# A minibinder against a nucleotidyltransferase domain from Poribacteria

The target is a nucleotidyltransferase domain-containing protein from a Poribacteria bacterium, and the sequence used may be one domain of it. The binder is a single chain of 81 residues.

Target sequence: MDDWKRGQMMKQKKSMPEYLKQRLIDALIGKHLQRVIVFGSYARGDYDQYSDLDIIIVCNTKLPFVERFREFHQLFELLVYTPQEFEGMVERENPFIMQALEYGIDILT

Starting binder: SMAFTAADIIRILVKERDEISAKELLEFFKEVGDEKGIPLSFSSNSKARLYFKGLYNIVQEQENDEELKKEAEKVYEKLFA

Predicted starting complex, target first:
């Protein structure tokens, strides 16, 4: 395996940057959230400088789905589900949710 | 005065599905958002596509209109096949 290909493989297996995890935690302080799940390239470790930070938030809310992300505008564009919605999708093995959870990282421990 | 819902957006998208093949989801959401006064402007087509997946899945989980859900699935497959 040449050095270029070895370098590429190592880049694709890197951890989520700790400063981004901390920035998300800081931005969410004081909010009543059940889960904050990072998924996609940052969770898999194959991100680059152009990759989107993909986030699912699970929280209690009475807002319609289309209004929910408005309360998180200082964060990236994200998806917000209620616990009932999220748990239901997991129970029924919704393909999108199951794919997100395969390598997903819940940063709330 | 009734809230504009995820199902309402999906109904519009299903109705316009032939035009969606020629138009990016980002443009579709911006137009709907501007018309209805809701925040559907996204920074990229990739984020618009992710939001559509979220929206689609809520409709599949919560709506009782089986014809809408079937038509929405056809659009989903066309966009993500």
């Amino acid at each position: 395996m040449d050095d270029w290909k070895r370098g590429q493989m190592m880049k694709q297996k890197k951890s989520m940057p700790e400063y981004l995890k901390q920035r998300l935690i800081d931005a969410l302080i004081g909010k009543h959230l059940q889960r904050v799940i990072v998924f996609g390239s940052y969770a898999r470790g194959d991100y680059d400088q152009y990759s989107d930070l993909d986030i699912i938030i699970v929280c209690n809310t009475k807002l319609p789905f289309v209004e929910r992300f408005r309360e998180f505008h200082q964060l990236f564009e994200l998806l917000v589900y209620t616990p009932q919605e999220f748990e239901g999708m997991v129970e029924r093995e919704n393909p999108f949710i199951m794919q997100a959870l395969e390598y997903g990282i819940d940063i709330l421990t | 005065s009734m809230a504009f819902t995820a199902a309402d957006i999906i109904r519009i998208l299903v109705k316009e599905r032939d035009e969606i093949s020629a138009k990016e989801l980002l443009e579709f959401f911006k137009e709907v958002g501007d018309e209805k006064g809701i925040p559907l402007s996204f920074s990229s087509n990739s984020k618009a596509r992710l939001y559509f997946k979220g929206l689609y899945n809520i409709v599949q989980e919560q709506e009782n209109d089986e014809e809408l859900k079937k038509e929405a699935e056809k659009v989903y497959e066309k966009l993500f096949a």

The complexes described here are predicted models, and every verdict on binding was computed from predicted interfaces; nothing has been measured.

The starting binder sat mainly through its third helix, with help from its first helix and the loop before the third. In the middle of the patch, binder residues Leu50, Tyr51, Leu55 and Ile58 lay against a greasy target surface that included Phe39, Phe65, Leu79, Tyr81 and Phe96. At one end, binder Lys47 formed a salt bridge with target Asp54 and also reached Asp52, Leu53 and Glu77, while binder Ser43 hydrogen-bonded to Glu77. At the other end, binder Glu61 paired with target Arg92, Asn57 hydrogen-bonded to Asn94, and Gln62 to Glu85. Binder Ile9 and Ile38 covered target Val66, and Pro39 rested on Phe69 and Arg70.

Each step below changed one or two binder residues in the reference, meaning the best design up to that point.

## Ile58Tyr

The first substitution was in helix 3, where binder Ile58 rested against target Phe65, Tyr81 and Glu85. The new design ranked far higher than the start and became the reference. Tyr58 kept all three neighbors and added a hydrogen bond to Glu85, replacing one that binder Gln62 had made. A likely reason is that tyrosine suits a mixed site: its ring can lie against aromatic residues while its hydroxyl serves a polar one.

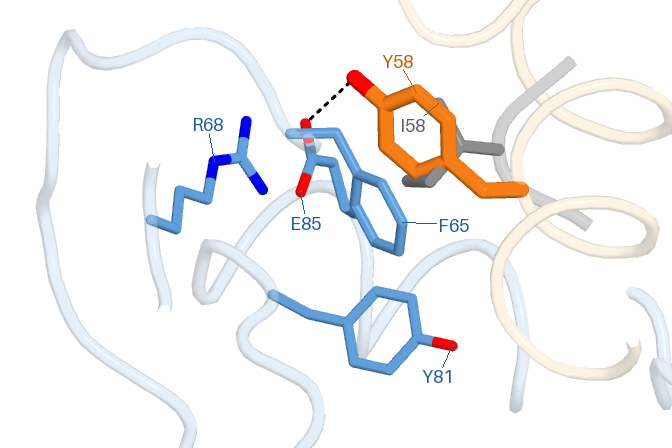
Close-up of Ile58Tyr in the binder, with target residues Phe65, Arg68, Tyr81 and Glu85; the old side chain is gray, the new one orange and the target blue. Throughout, dashed lines are the polar contacts of just the one model drawn; the discussion ignores those that don't recur across predictions.

## Leu55Pro

Next came Leu55, a helix 3 residue whose side chain covered target Phe65. With proline there, the design was predicted to bind far more weakly, and the reference stayed as it was. The model offered no trustworthy placement for the variant, so its contacts can't be read. Proline commonly disrupts a helix when placed inside one, which probably matters here because helix 3 carries most of the interface.

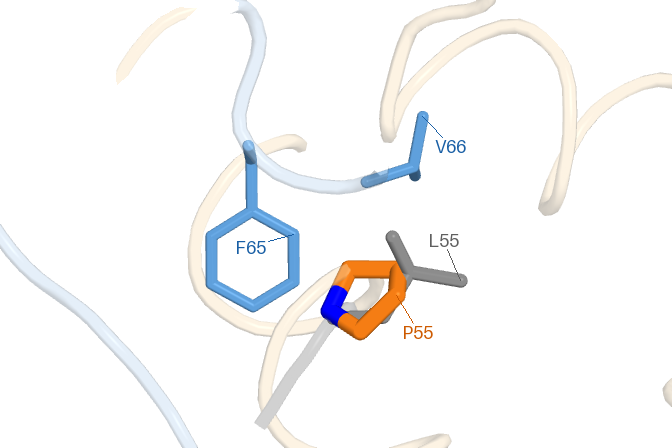
Close-up of Leu55Pro in the binder, with target residues Phe65 and Val66.

## Gly54Ala

Binder Gly54, also in helix 3, came close to target Phe65, Leu79, Tyr81 and Phe96 but made little real contact with them. The alanine version was more likely to bind, by the model, and was carried forward as the reference. Ala54 now touched Leu79 and Phe96. Some contacts elsewhere disappeared, including a hydrogen bond from binder Ser46 to target Asp52, so the gain was not free. The added methyl group probably filled a small greasy space, and alanine also favors a helix more than glycine does.

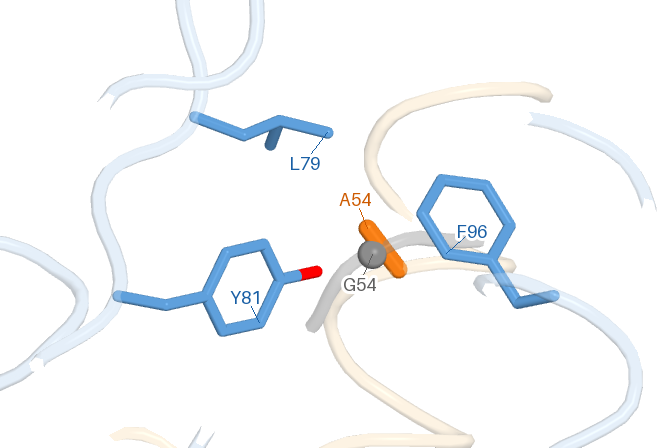
Close-up of Gly54Ala in the binder, with target residues Leu79, Tyr81 and Phe96.

## Tyr51Asp with Asn57Gly

This step changed two helix 3 residues together. Tyr51 lay on target Leu79, while Asn57 hydrogen-bonded to Asn94 and touched Phe96. The pair ranked far lower and was dropped. No reliable arrangement came out of the modelling, and the two effects can't be separated. Still, a charged aspartate is a poor match for leucine, and glycine removes a side chain that had been in use, so either change could have hurt.

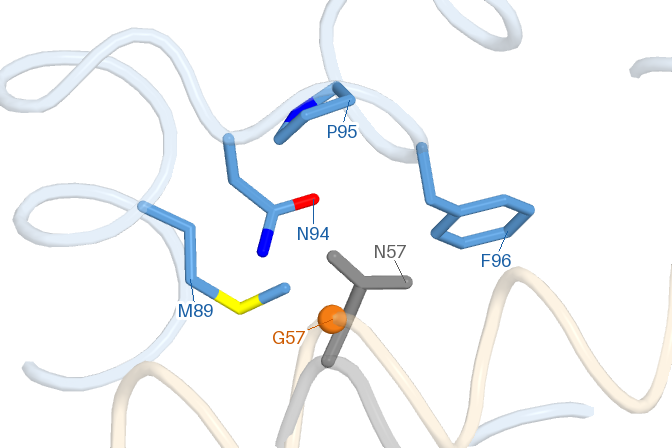
Close-up of Asn57Gly in the binder, with target residues Met89, Asn94, Pro95 and Phe96.

## Ser43Arg

In the loop before helix 3, binder Ser43 held target Glu77 with hydrogen bonds from both its backbone and its side chain. Arginine in its place was predicted to bind about as tightly, and the reference was kept. Arg43 retained the backbone hydrogen bond, formed a salt bridge with Glu77 and leaned on Phe76. The opposite charges fit, but the new salt bridge perhaps did little more than replace the side-chain hydrogen bond it displaced.

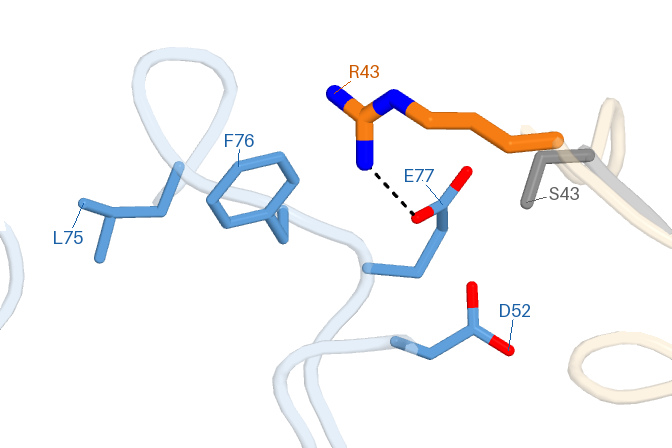
Close-up of Ser43Arg in the binder, with target residues Asp52, Leu75, Phe76 and Glu77.

## Lys53Phe with Gln62Asn

Two more helix 3 positions changed at once. Lys53 lay along target Phe96, and Gln62 only grazed Glu85 and Arg92. The double variant was far less likely to bind, by the model, and the reference stood. Its placement was too uncertain to interpret, so the contacts do not explain the result or show which substitution was responsible. Phenylalanine might have been expected to suit Phe96, but a greasy match on paper was not enough in this pair.

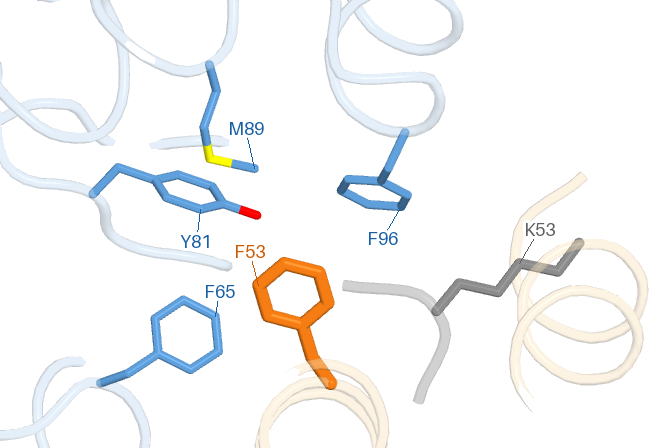
Close-up of Lys53Phe in the binder, laid onto the earlier design's pose, with target residues Phe65, Tyr81, Met89 and Phe96.

## Glu61Thr

Binder Glu61, near the end of helix 3, had a salt bridge with target Arg92, a hydrogen bond to Asn94 and contact with Met89. Replacing it with threonine left the ranking essentially level, and the reference was retained. The shorter Thr61 lost the salt bridge and hydrogen bond and only brushed Met89 and Asn94. Elsewhere, binder Ser44 gained a hydrogen bond to target Asp52, and Gln62 settled against Glu85. Those gains may have offset the loss, which suggests that the salt bridge was not indispensable.

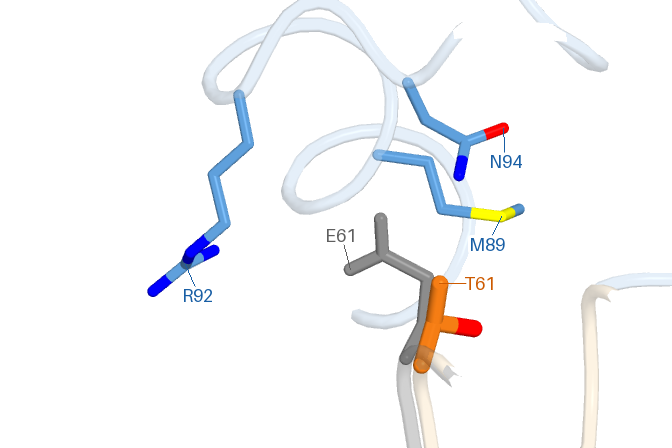
Close-up of Glu61Thr in the binder, with target residues Met89, Arg92 and Asn94.

## Lys53Met

Position 53 was then changed alone, from the lysine lying along target Phe96 to methionine. This design ranked lower, plainly though not drastically, and was not adopted. Met53 still touched Phe96, but the binder as a whole settled differently: Ile9 left target Val66, Pro39 left Phe69, and the backbone hydrogen bond from Gly37 to Arg70 was lost. New contacts from Ile10 and Val14 to Phe76 and Phe69 did not make up for this. The local contact survived, so it can't explain the drop; the missing positive charge is one possible factor.

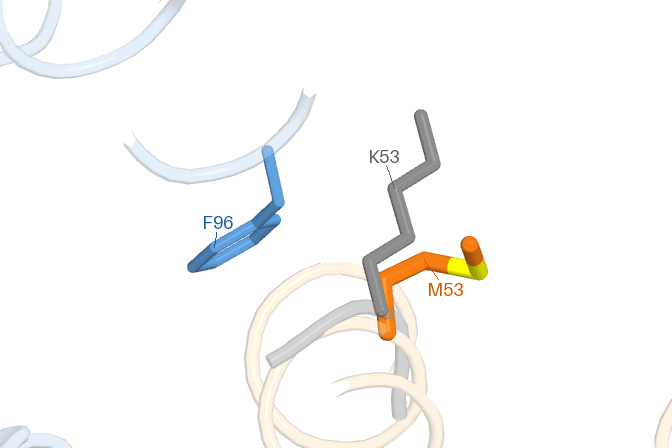
Close-up of Lys53Met in the binder, with target residue Phe96.

## Ile38Gln with Glu61Gln

One substitution here was in the loop, where binder Ile38 covered target Val66, and the other was at Glu61, with its salt bridge to Arg92 and its contacts with Met89 and Asn94. Together they were predicted to bind far more weakly, so the reference did not change. No dependable pose was available. Because threonine at 61 had cost almost nothing, suspicion leans toward placing polar glutamine against Val66, but this pair doesn't prove it.

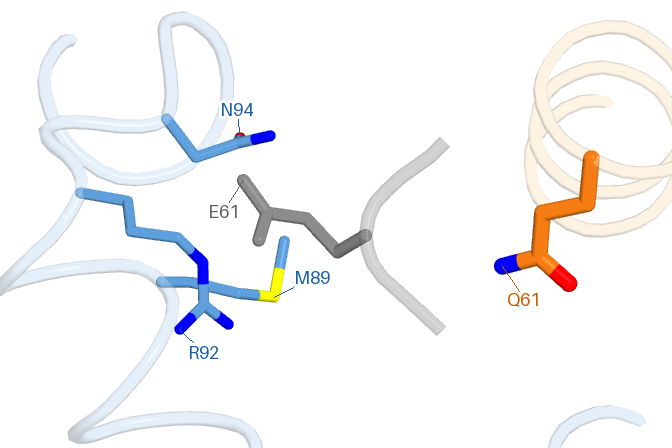
Close-up of Glu61Gln in the binder, laid onto the earlier design's pose, with target residues Met89, Arg92 and Asn94.

## Asn57Phe with Glu61Asp

Both substitutions were at the far end of helix 3. Asn57 hydrogen-bonded to target Asn94 and touched Phe96; Glu61 held Arg92, Asn94 and Met89. The pair ranked higher and became the new reference. Phe57 lay against Pro95 and Phe96, and its backbone hydrogen-bonded to Asn94. Asp61 kept the salt bridge with Arg92 and the contact with Met89, and binder Lys53 gained a hydrogen bond to Gln99. Greater greasy contact from the phenylalanine is a plausible reason, though the two changes were not tested apart.

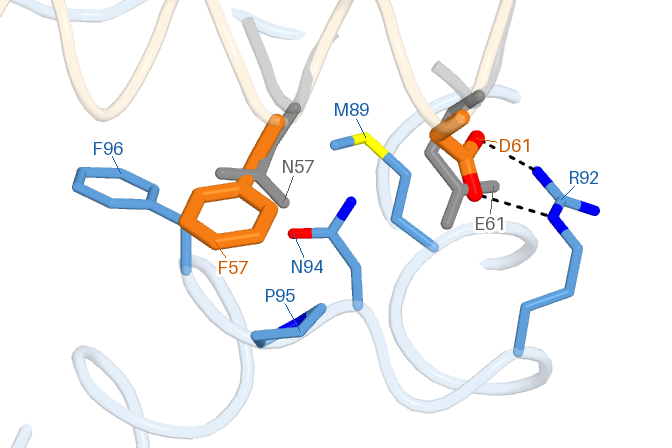
Close-up of Asn57Phe and Glu61Asp in the binder, with target residues Met89, Arg92, Asn94, Pro95 and Phe96.

## Gly37Phe with Ala54Ser

Loop residue Gly37 gave a backbone hydrogen bond to target Arg70, and Ala54 sat on Leu79 and Phe96. Changing both made the design far less likely to bind, by the model, and it was set aside. Ser54 kept both of its neighbors, but Phe37 found no lasting partner on the target. The binder shifted, and Ile9, Ile38 and Pro39 each lost contacts. The bulk of phenylalanine may have disturbed the loop, although the serine can't be cleared on this evidence.

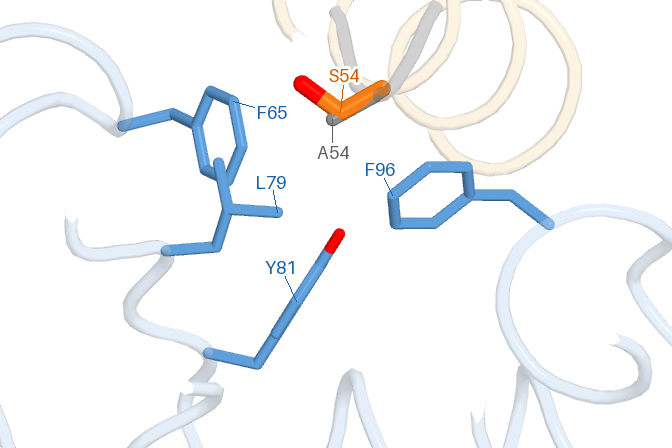
Close-up of Ala54Ser in the binder, with target residues Phe65, Leu79, Tyr81 and Phe96.

## Lys47Phe

Binder Lys47, at the start of helix 3, made a salt bridge with target Asp54, hydrogen-bonded to the backbone of Leu53 and touched Asp52 and Glu77. The phenylalanine variant ranked far lower, leaving the reference in place. Phe47 touched only Glu77, and the binder moved, losing contacts made by Ile9, Gly37 and Ile38. New ones from Val14, Ile20 and Leu25 did not compensate. The likely reason is charge: this corner of the target is acidic, and phenylalanine cannot replace lysine's salt bridge.

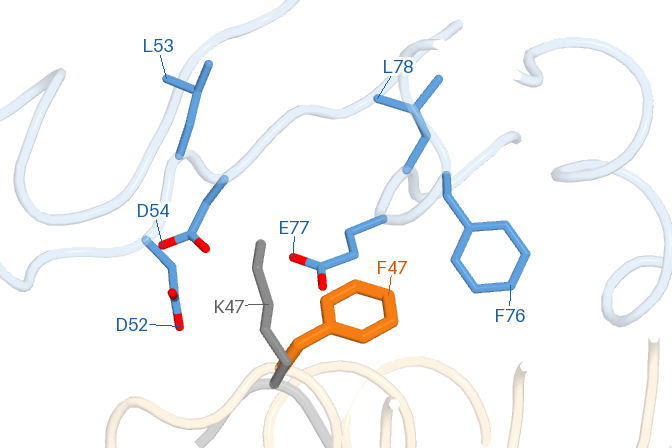
Close-up of Lys47Phe in the binder, with target residues Asp52, Leu53, Asp54, Phe76, Glu77 and Leu78.

## Pro39Phe

In the loop, binder Pro39 rested on target Phe69. Phenylalanine there was predicted to bind far more weakly, and the reference was unchanged. Phe39 held no stable contact with the target, and the shifted binder also lost the contacts of Ile9 with Val66, Gly37 with Arg70 and Ile38 with Glu67. The larger side chain may simply not have fitted where the compact, rigid proline did.

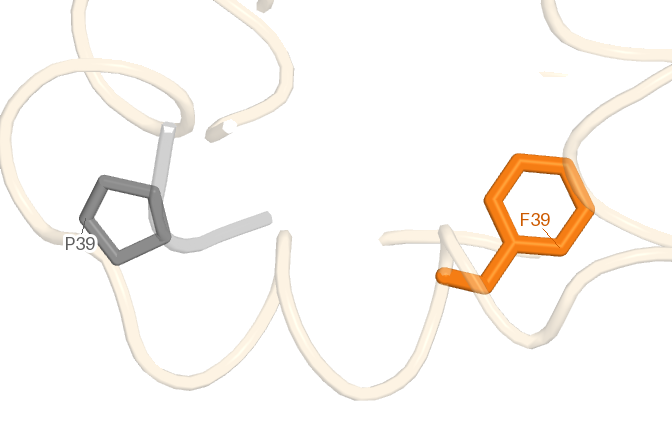
Close-up of Pro39Phe, with the old binder laid onto the new pose; no target residue lies close enough to be drawn.

## Phe4Val with Phe57Leu

Phe4, near the start of the binder, made only passing contact with target Pro64, Val66 and Glu67. Phe57 lay on Pro95 and Phe96, with a backbone hydrogen bond to Asn94. The double variant was predicted to bind about equally well, and the reference was kept. Leu57 preserved all of Phe57's listed contacts, while Val4 gained a backbone hydrogen bond to Glu67. It seems that a greasy side chain at 57 can serve without being aromatic.

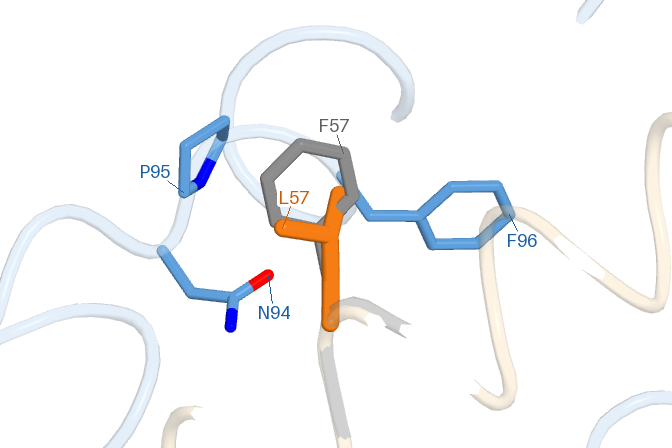
Close-up of Phe57Leu in the binder, with target residues Asn94, Pro95 and Phe96.

## Leu55Lys with Tyr58Arg

Both substitutions fell in the center of helix 3. Leu55 covered target Phe65, and Tyr58 touched Phe65, Tyr81 and Glu85 while hydrogen-bonding to Glu85. The result ranked far lower, and the reference held. With no credible pose, the contributions can't be divided. Two added positive charges probably suited this largely greasy center poorly, even with Glu85 nearby.

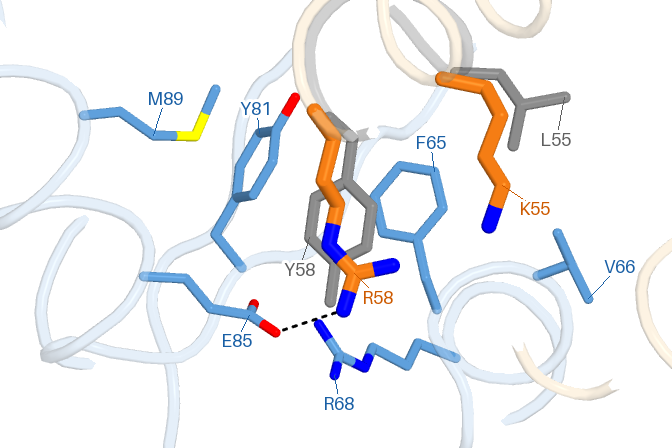
Close-up of Tyr58Arg and Leu55Lys in the binder, with target residues Phe65, Val66, Arg68, Tyr81, Glu85 and Met89.

## Tyr51Asp with Tyr58Met

Here Tyr51, resting on target Phe65 and Leu79, changed along with Tyr58, which held Phe65, Tyr81 and Glu85. The model rated this version far less likely to bind, and it was not carried forward. Met58 kept its three neighbors but not the hydrogen bond to Glu85; Asp51 merely skimmed Leu78 and Leu79. The binder also shifted, loosening its loop contacts. Putting a charge at greasy position 51 is a likely part of the problem, but the methionine may share the blame.

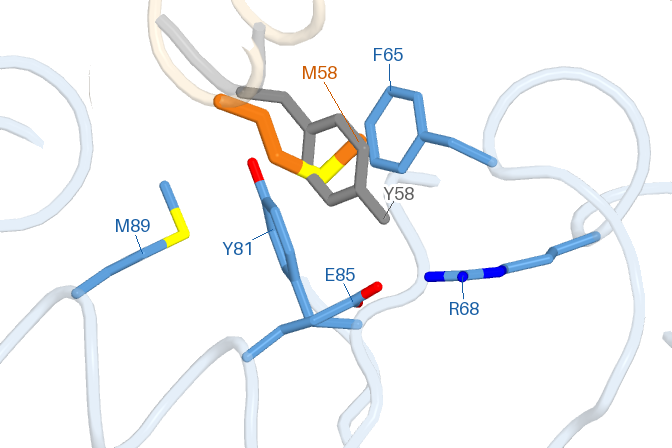
Close-up of Tyr58Met in the binder, with target residues Phe65, Arg68, Tyr81, Glu85 and Met89.

## Ala6Met

Ala6, in the binder's first helix, passed close to target Phe65 and Val66 with little contact. Methionine there ranked far lower, and the reference remained. Met6 had no settled contact with the target, and the binder moved: contacts from Ile9, Gly37 and Ile38 gave way to others from Val14 and Ile20. The longer side chain was probably too large for a close approach between the two proteins.

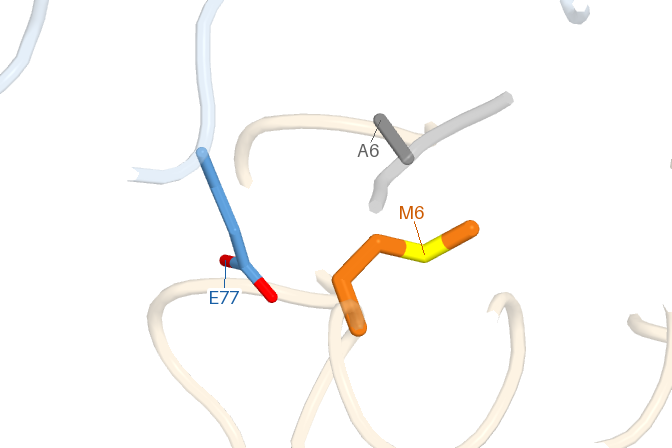
Close-up of Ala6Met, with the old binder laid onto the new pose and target residue Glu77 shown.

## Pro39Arg with Lys53Arg

The last step joined a loop residue, Pro39 on target Phe69, with helix 3 residue Lys53, which touched Phe96 and hydrogen-bonded to Gln99. The pair was predicted to bind far more weakly, and the reference stood. Arg53 kept both of its contacts, whereas Arg39 had no firm hold on the target and the binder shifted. That points toward position 39, where phenylalanine alone had also failed, but the pair doesn't isolate it.

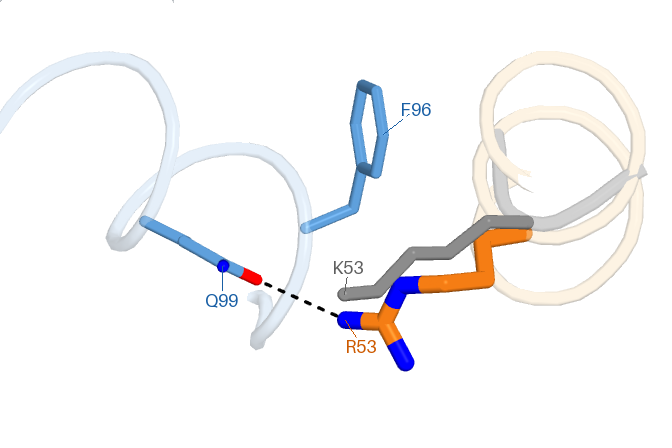
Close-up of Lys53Arg in the binder, with target residues Phe96 and Gln99.

## The final design

The best design overall was the reference set by Asn57Phe with Glu61Asp, which also carried Ile58Tyr and Gly54Ala. It ranked far higher than the starting binder, with a confidently predicted interface.

Final binder: SMAFTAADIIRILVKERDEISAKELLEFFKEVGDEKGIPLSFSSNSKARLYFKALYFYVQDQENDEELKKEAEKVYEKLFA

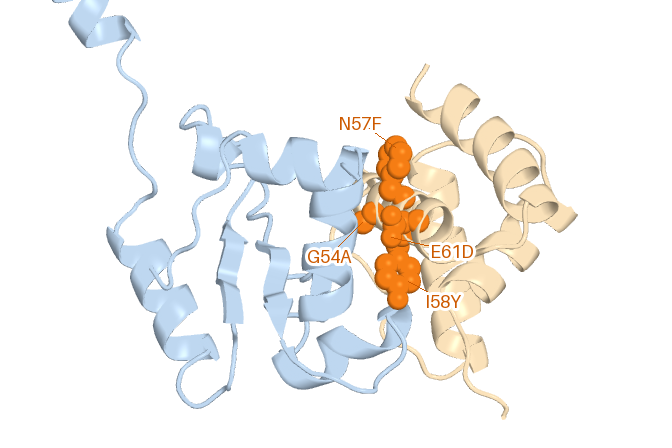
The whole final complex, with the target pale blue, the binder pale orange and the side chains that differ from the start shown as orange spheres.

## What this target wants from a binder

The predictions favor a helix laid along the target's greasy patch, with polar contacts at both ends. In the center, position 58 favors tyrosine, which can touch Phe65 and Tyr81 and hydrogen-bond to Glu85. Position 55 favors leucine, and proline there should be avoided. Position 54 favors alanine over glycine. Tyr51 looks worth keeping, since aspartate appeared in two failed pairs, though never alone.

Toward Pro95 and Phe96, position 57 appears to want a greasy side chain: phenylalanine came in with an improved pair, and leucine held level in another. Lys53 is best left alone, as methionine was worse and the pairs containing phenylalanine or arginine failed. Position 61 is more forgiving. Aspartate kept the salt bridge with Arg92 in the improved pair, yet threonine did about as well as glutamate without one.

At the acidic end, Lys47 should keep its positive charge near Asp52, Asp54 and Glu77, while position 43 accepts either serine or arginine opposite Glu77. Around the loop and first helix, the predictions favor small or compact residues: Ala6 and Pro39 did not tolerate larger replacements tested alone, and Gly37 and Ile38 are suspected to be similarly sensitive from failed pairs. Above all, a substitution that keeps its own contacts can still accompany a shift of the whole binder, so the loop contacts deserve checking after every change.